Minibinder design against a DRTGG domain-containing protein

The target is a DRTGG domain-containing protein from Erysipelotrichaceae.

Target sequence: MRADEITGAVHAVTLHTADAGWKEKEYSAAFATDLMSDALAMIQKSPESTVLITGLCNAQVLRTAEMLDVNLVIIVRGKHLSDLDLSIADEMNISLFSTDLTMYETCGILYEKGLHGI

Starting binder: SFLSRMSKEVKAVLREFFLEALKEAEKYNLRDPEEIRRFIKELLPEYIDLIEDREVKRELRRGFERGDLDEFLDYLQEEIMDFLEERRRWRRRR

Computed backbone of the complex, before any changes:
């Protein structure tokens, strides 16, 4: 599932985008958590094609994605990163989006479209 | 950032160290940020010494000695604190 299909399906707004070509990048799995230590424990295979879905909206999400080499993050419940936190994303090749949907709604839509769990 | 410049192999080793450090911190019921920081700074060089890949070991050893891993240690300290706080909240509700 392409990044632009994923973000479109959940009506996400852009917070930050990776380098050119981010729209065409393919993803094969998603993982949803509000505890970044769980993301670090569970996302082991193919982090580059795994979408991280979270209700956290802080610099720790960015550092966790950087550690994992996760490059697409969807923040739920309409939260937006501060300008300071977004400046951290400028140092990364990462795509960050925000949806007004809840975590369950976001996961449900993407699962129905064939983007399954890790 | 230091993490963005590291190879995938070095990141994988630091991720494994992160997970081990969480288990050890919970085991010893660490609470104080300074205690957690001291704990991970003592544990990391011992972990590095066990690495078999000579290039990964050398890169990490140099980074630790030069202070290049300080950003990673700051991140790890914060995540250990958040993890332990989540565990305490869970225990209090039971």
């Amino acid at each position: 599932m392409r990044a632009d299909e994923i973000t479109g399906a959940v009506h996400a707004v852009t917070l930050h985008t990776a380098d050119a070509g981010w729209k065409e990048k393919e993803y094969s799995a998603a993982f949803a958590t509000d505890l970044m230590s769980d993301a670090l424990a569970m996302i082991q295979k193919s982090p580059e094609s795994t979408v991280l879905i979270t209700g956290l909206c802080n610099a720790q999400v960015l550092r966790t994605a950087e550690m994992l080499d996760v490059n697409l993050v969807i923040i739920v419940r309409g939260k937006h990163l501060s300008d300071l936190d977004l400046s951290i994303a400028d140092e990364m090749n990462i795509s960050l989006f925000s949806t007004d949907l809840t975590m369950y709604e976001t996961c449900g839509i993407l699962y129905e479209k064939g983007l399954h769990g890790i | 950032s230091f993490l963005s410049r590291m190879s995938k192999e070095v990141k994988a080793v630091l991720r494994e160290f992160f997970l081990e450090a969480l288990k050890e911190a919970e085991k010893y019921n660490l609470r104080d940020p300074e205690e957690i920081r001291r704990f991970i700074k003592e544990l990391l060089p011992e972990y590095i010494d066990l690495i078999e890949d000579r290039e990964v070991k050398r890169e990490l050893r140099r980074g630790f000695e030069r202070g290049d891993l300080d950003e990673f240690l700051d991140y790890l300290q914060e995540e250990i604190m958040d993890f332990l706080e989540e565990r305490r909240r869970w225990r209090r509700r039971r």

All structures and effects on binding below are computed, not measured, and may be mistaken.

The first candidate, L19I+E71Q+E79P, is predicted to bind more weakly than the starting design. The binder shifts: Ile19 in helix 1 only grazes target Leu40, where leucine rested against Leu40 and Ala41. In helix 4, Gln71 loses the salt bridge to target Arg63, and Pro79 trades a hydrogen bond to target Gln60 for contact with Arg63. Proline may also strain the helix. The starting design remains the current lead.

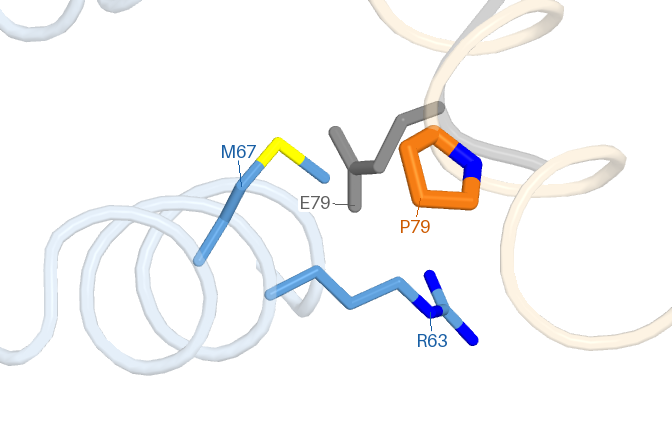
E79P near target Arg63 and Met67, with the old binder overlaid on the new pose, the old side chain gray, the new one orange and target residues blue. Here and below, any dashes link polar atoms that lie close in one sampled model; a bond that most other predictions lack is treated as absent in the text.

K8H+K11G+L19Y scores far below the current lead, and its placement on the target is uncertain. These helix 1 changes remove the lysines that paired with target Glu48 and Asp69 and enlarge a side chain that faced Leu40 and Ala41. Lost charge, crowding and glycine's flexibility could all contribute.

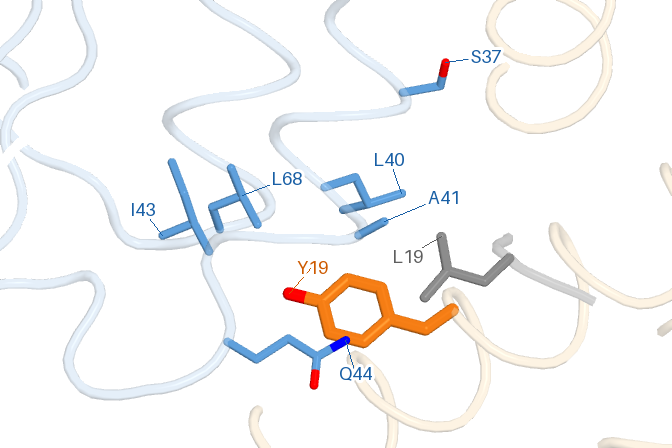
L19Y with target Ser37, Leu40, Ala41 and Gln44.

S4N+K11I+E79V scores about level with the current lead and is not kept. In a shifted pose, binder positions 4 and 11 lose their hydrogen bonds to target Glu66, and Ile11 cannot pair with Asp69. Val79 meets target Arg63, while binder Ser1 and Tyr75 gain hydrogen bonds to the target backbone, possibly offsetting the losses.

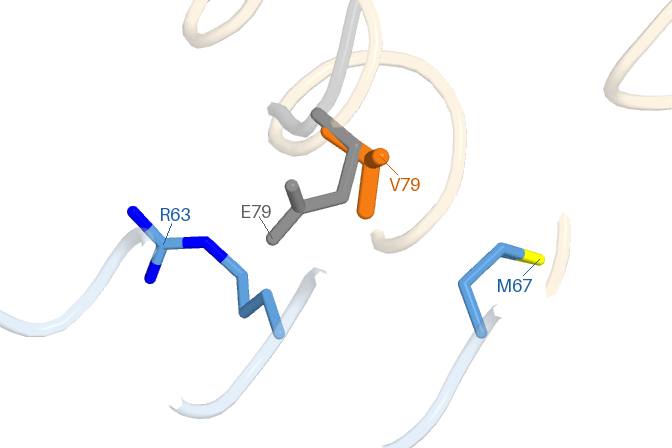
E79V near target Arg63 and Met67, with the old binder overlaid on the new pose.

S4D+K8G+R15E is expected to hurt binding severely, and no reliable complex emerges. Binder Arg15 donated hydrogen bonds to the backbone of target Leu40 and Ile43, which glutamate cannot do. All three changes also make the binder more negative, probably a poor match for target Glu48, Glu66 and Asp69.

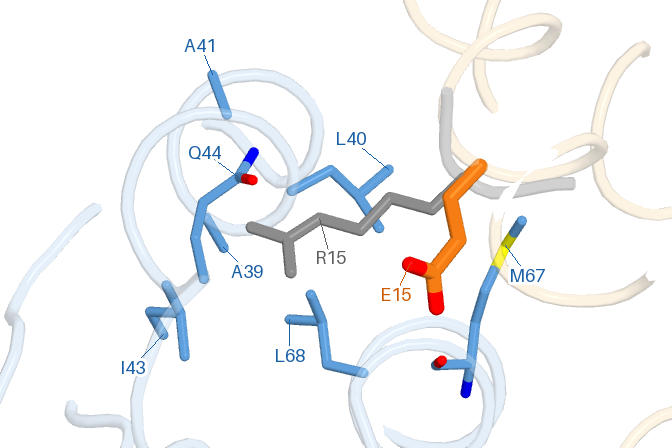
R15E with target Leu40, Ile43, Gln44 and Leu68.

S4R+L19V+E78H underperforms the current lead in silico. Arg4, in the binder's opening loop, makes salt bridges to target Glu66 and Glu91, but the shorter Val19 no longer reaches target Leu40, and His78 leaves target Gln60. The new charge pairs apparently fail to compensate.

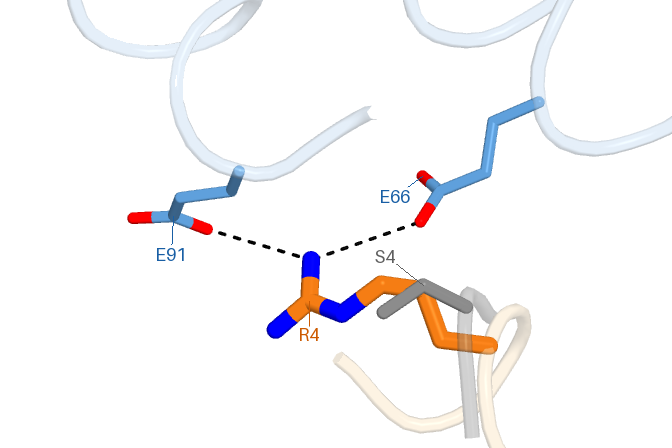
S4R with target Glu66 and Glu91.

L3M+S4T+F83Y is predicted to bind more tightly and becomes the current lead. Met3 lies against target Arg63 and Met67, where leucine touched Glu66. Thr4 exchanges a backbone hydrogen bond for packing against target Glu66 and Met92. Binder Ser1 switches from Glu66 to Glu91, and binder Lys11 gains a salt bridge to Glu66. Position 83 in helix 4 still only brushes the target, so a better-seated loop is the likelier cause, though no change is isolated.

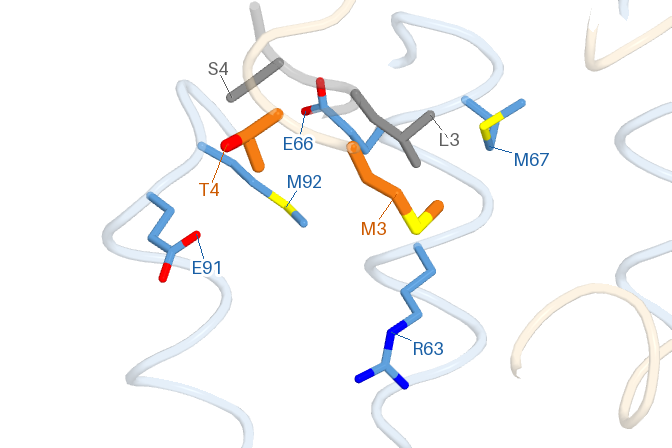
L3M+S4T with target Arg63, Glu66, Met67, Glu91 and Met92.

K23D leaves predicted binding essentially unchanged and is not carried forward. Neither lysine nor aspartate at this helix 1 position makes lasting contact with the target, which may explain why reversing the charge is tolerated.

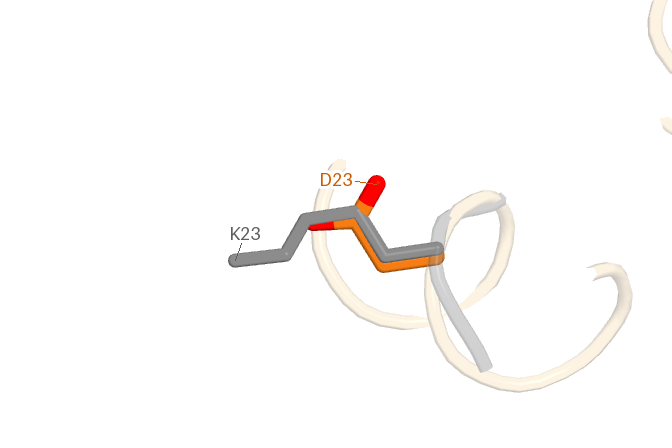
K23D, with no target residue close enough to draw.

With R15Y, the candidate scores far below the current lead and has no dependable pose. Binder Arg15 lay along target Gln44 and Leu68 while bonding to the backbone of Leu40 and Ile43. This single change suggests that the site needs arginine's reach and multiple hydrogen bond donors, which a rigid phenol cannot supply.

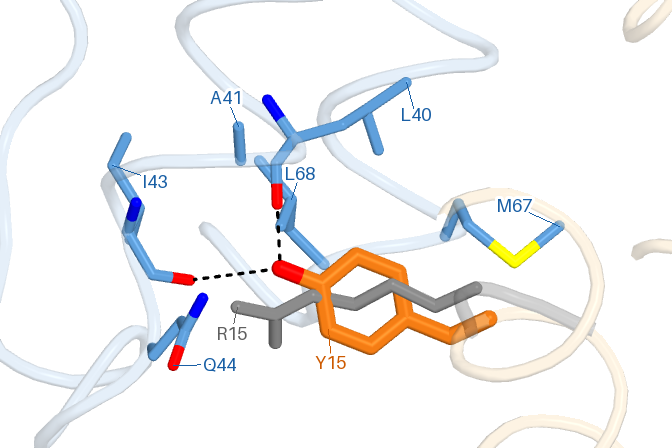
R15Y with target Leu40, Ile43, Gln44 and Leu68.

Much weaker binding is predicted for M3Y+K11I+L19F, whose position on the target is unresolved. Ile11 cannot keep lysine's salt bridges to target Glu66 and Asp69, and the rings at binder positions 3 and 19 may be too bulky beside target Met67 and Leu40. K11I appeared earlier without a net loss, so it may not be the main cause.

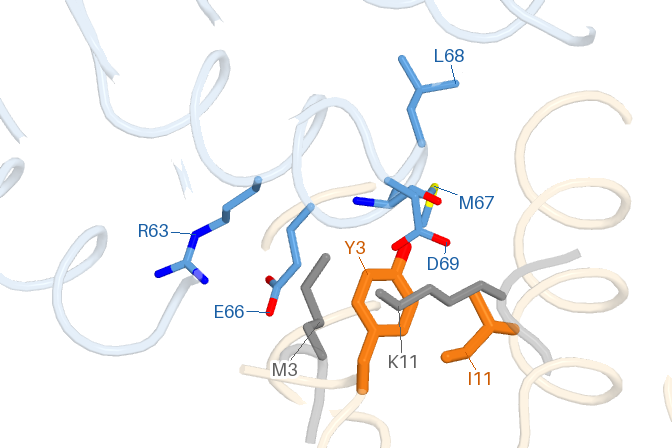
M3Y+K11I with target Arg63, Glu66, Met67 and Asp69.

T4R+R15T+Y83W scores below the current lead. Arg4 bonds to the backbone of target Glu91 and Trp83 settles against target Leu35, but Thr15 merely contacts target Leu40, without arginine's hydrogen bonds. That loss, along with broken links from binder Ser1 to Glu91 and binder Lys11 to Glu66, plausibly outweighs the gains.

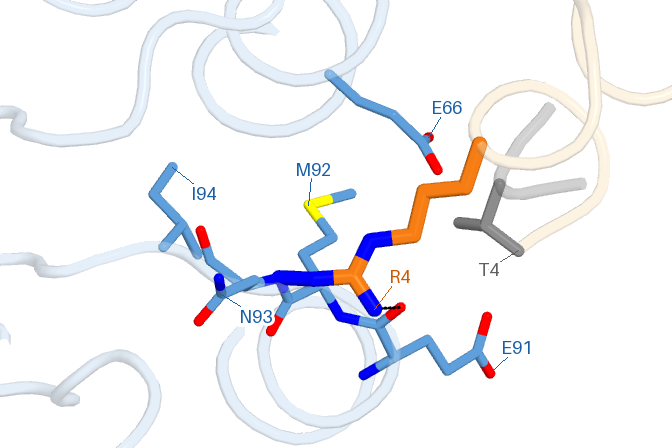
T4R with target Glu66, Glu91 and Met92.

In silico, L19Y+L22S+Y83H underperforms by a wide margin. His83 gains a hydrogen bond to target Ser37, but helix 1 gives up the contacts of Leu19 with target Leu40 and Ala41 and of Leu22 with Ser37. Binder Arg15 also loses its bond to Leu40, suggesting that these leucines help seat the helix.

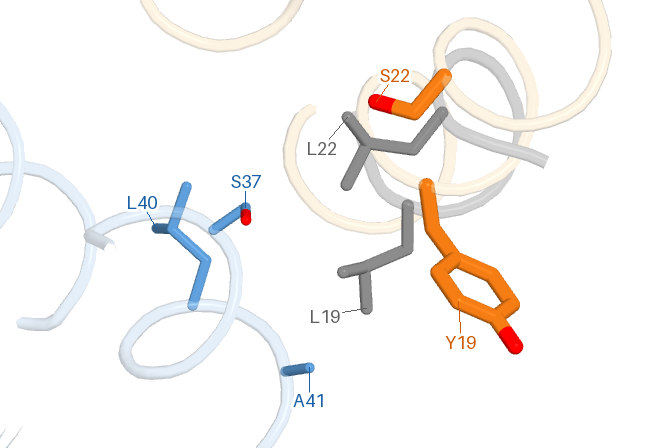
L19Y+L22S with target Ser37, Leu40 and Ala41.

Y75S is expected to hurt greatly, leaving no trustworthy bound arrangement. Tyr75 in binder helix 4 spanned target Leu40, Gln60, Arg63 and Thr64 and hydrogen bonded to Thr64. Serine keeps a hydroxyl but is probably far too short to fill that space.

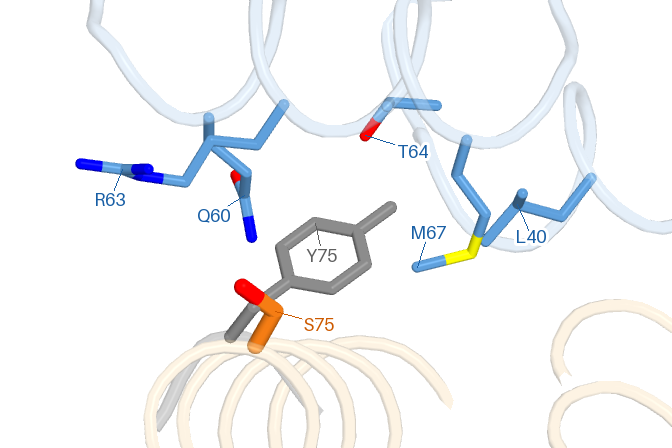
Y75S with target Leu40, Gln60, Arg63, Thr64 and Met67.

M3Y+R15L+Y83Q scores far below the current lead and cannot be placed with confidence. Leucine's side chain cannot reproduce the hydrogen bonds from binder Arg15 to the target backbone. This fits the other replacements at that position, although Tyr3 and Gln83 may share the cost.

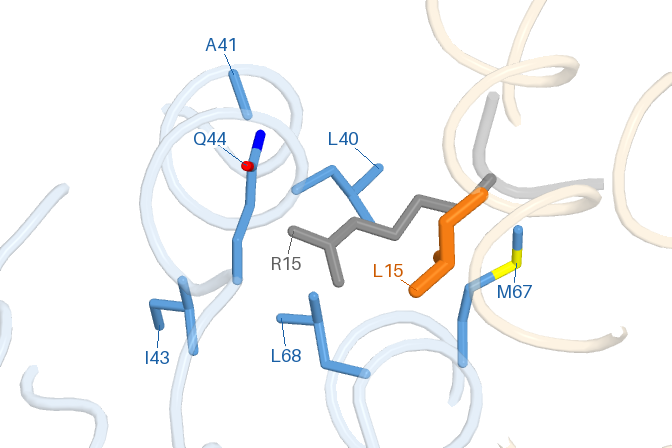
R15L with target Leu40, Ile43, Gln44 and Leu68.

S1R+L14F+L19A is predicted to bind far more weakly, with no clear pose to explain why. Ala19 offers less surface to target Leu40 and Ala41, Phe14 adds bulk near target Met67, and Arg1 replaces the serine that bonded to target Glu91. Any of these could matter.

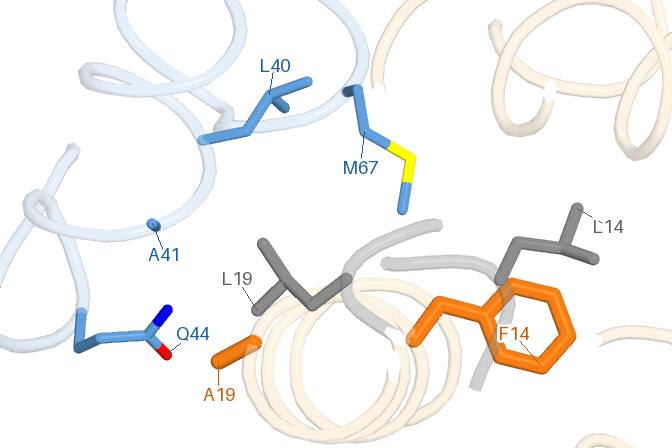
L14F+L19A with target Leu40, Ala41, Gln44 and Met67.

E79V outperforms the current lead in silico and takes its place. Glutamate's hydrogen bond to target Gln60 gives way to valine nestling against Met36, Ser37 and Gln60. Binder Glu78 loses contact with Gln60, but farther along helix 4, Asp82 bonds to it, Tyr83 meets target Ser37 and Glu86 reaches target Leu35. A compact nonpolar side chain seems to let this end of the helix settle closer. The earlier candidate containing E79V adopted a different pose, with valine against target Arg63.

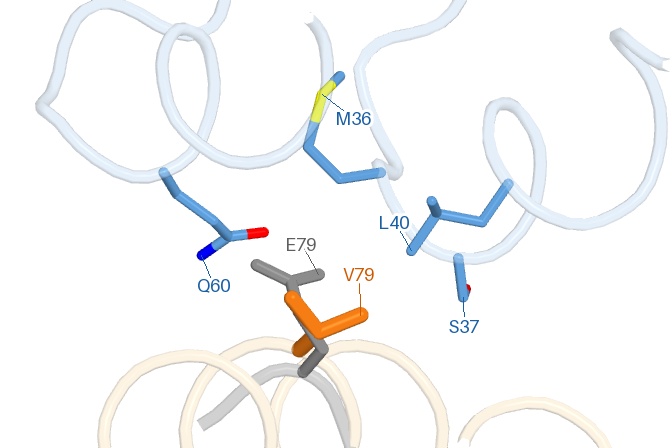
E79V with target Met36, Ser37, Leu40 and Gln60.

K23D+Y75F+D82S scores below the current lead. Phe75 keeps the ring contacts but lacks the hydroxyl that bonded to target Thr64, and Ser82 loses the hydrogen bond to target Gln60. Since K23D alone was neutral and still makes no lasting contact, the missing bonds are the likelier cause.

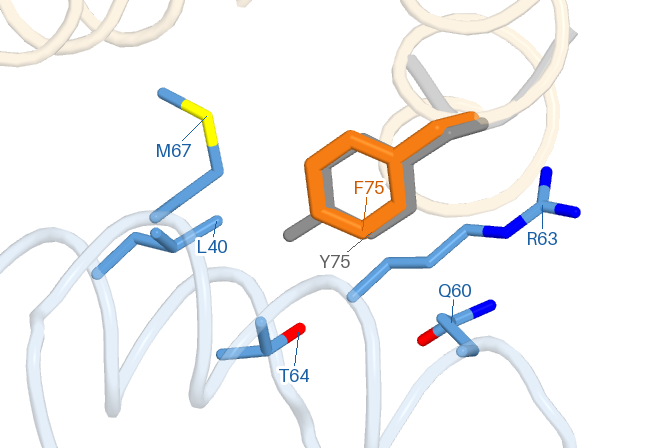
Y75F with target Leu40, Gln60, Arg63, Thr64 and Met67.

For K8R+Y75F+D82S, the prediction is weaker binding. Arg8 preserves the salt bridge to target Glu48, while Phe75 and Ser82 again forfeit the bonds to target Thr64 and Gln60. The repeat points to this shared pair of changes without separating them.

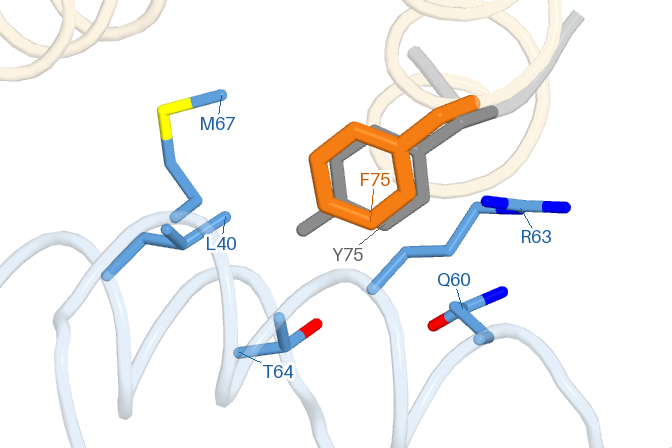
Y75F among target Leu40, Gln60, Arg63, Thr64 and Met67.

The best design overall carries L3M+S4T+E79V+F83Y. It scores far above the starting design, and its interface is predicted with confidence.

Final binder: SFMTRMSKEVKAVLREFFLEALKEAEKYNLRDPEEIRRFIKELLPEYIDLIEDREVKRELRRGFERGDLDEFLDYLQEVIMDYLEERRRWRRRR

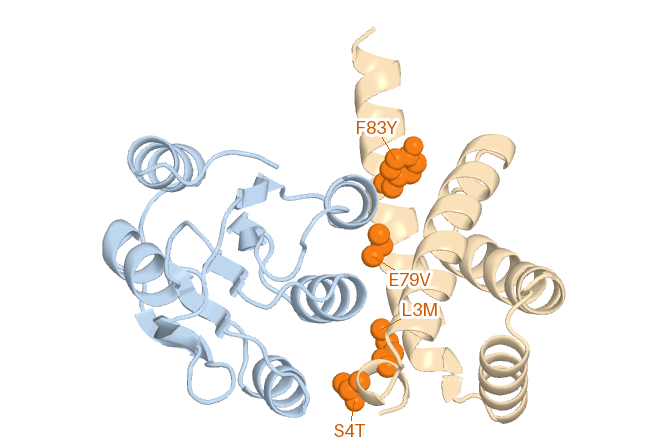
The final complex, with the target pale blue, the binder pale orange and the side chains of L3M+S4T+E79V+F83Y as orange spheres.

The predictions favor a binder with two anchors: Arg15, hydrogen bonding to the backbone of target Leu40 and Ile43, and Tyr75, resting its ring among target Gln60, Arg63 and Met67 with its hydroxyl on Thr64. Around these, they favor moderately sized nonpolar side chains, most clearly Val79 against target Met36 and Ser37.

Evidence from combined changes also supports binder Leu19 near target Ala41, Met3 and Thr4 in the opening loop, and Asp82 as a partner for target Gln60. Charges appear best kept complementary, with positive residues at binder positions 8 and 11 facing target Glu48 and Asp69, and binder Glu71 facing target Arg63. The predictions argue against replacing either anchor and, less directly, against resizing Leu19, putting glycine or proline in the contacting helices, or trading central contacts for new ones at the edge.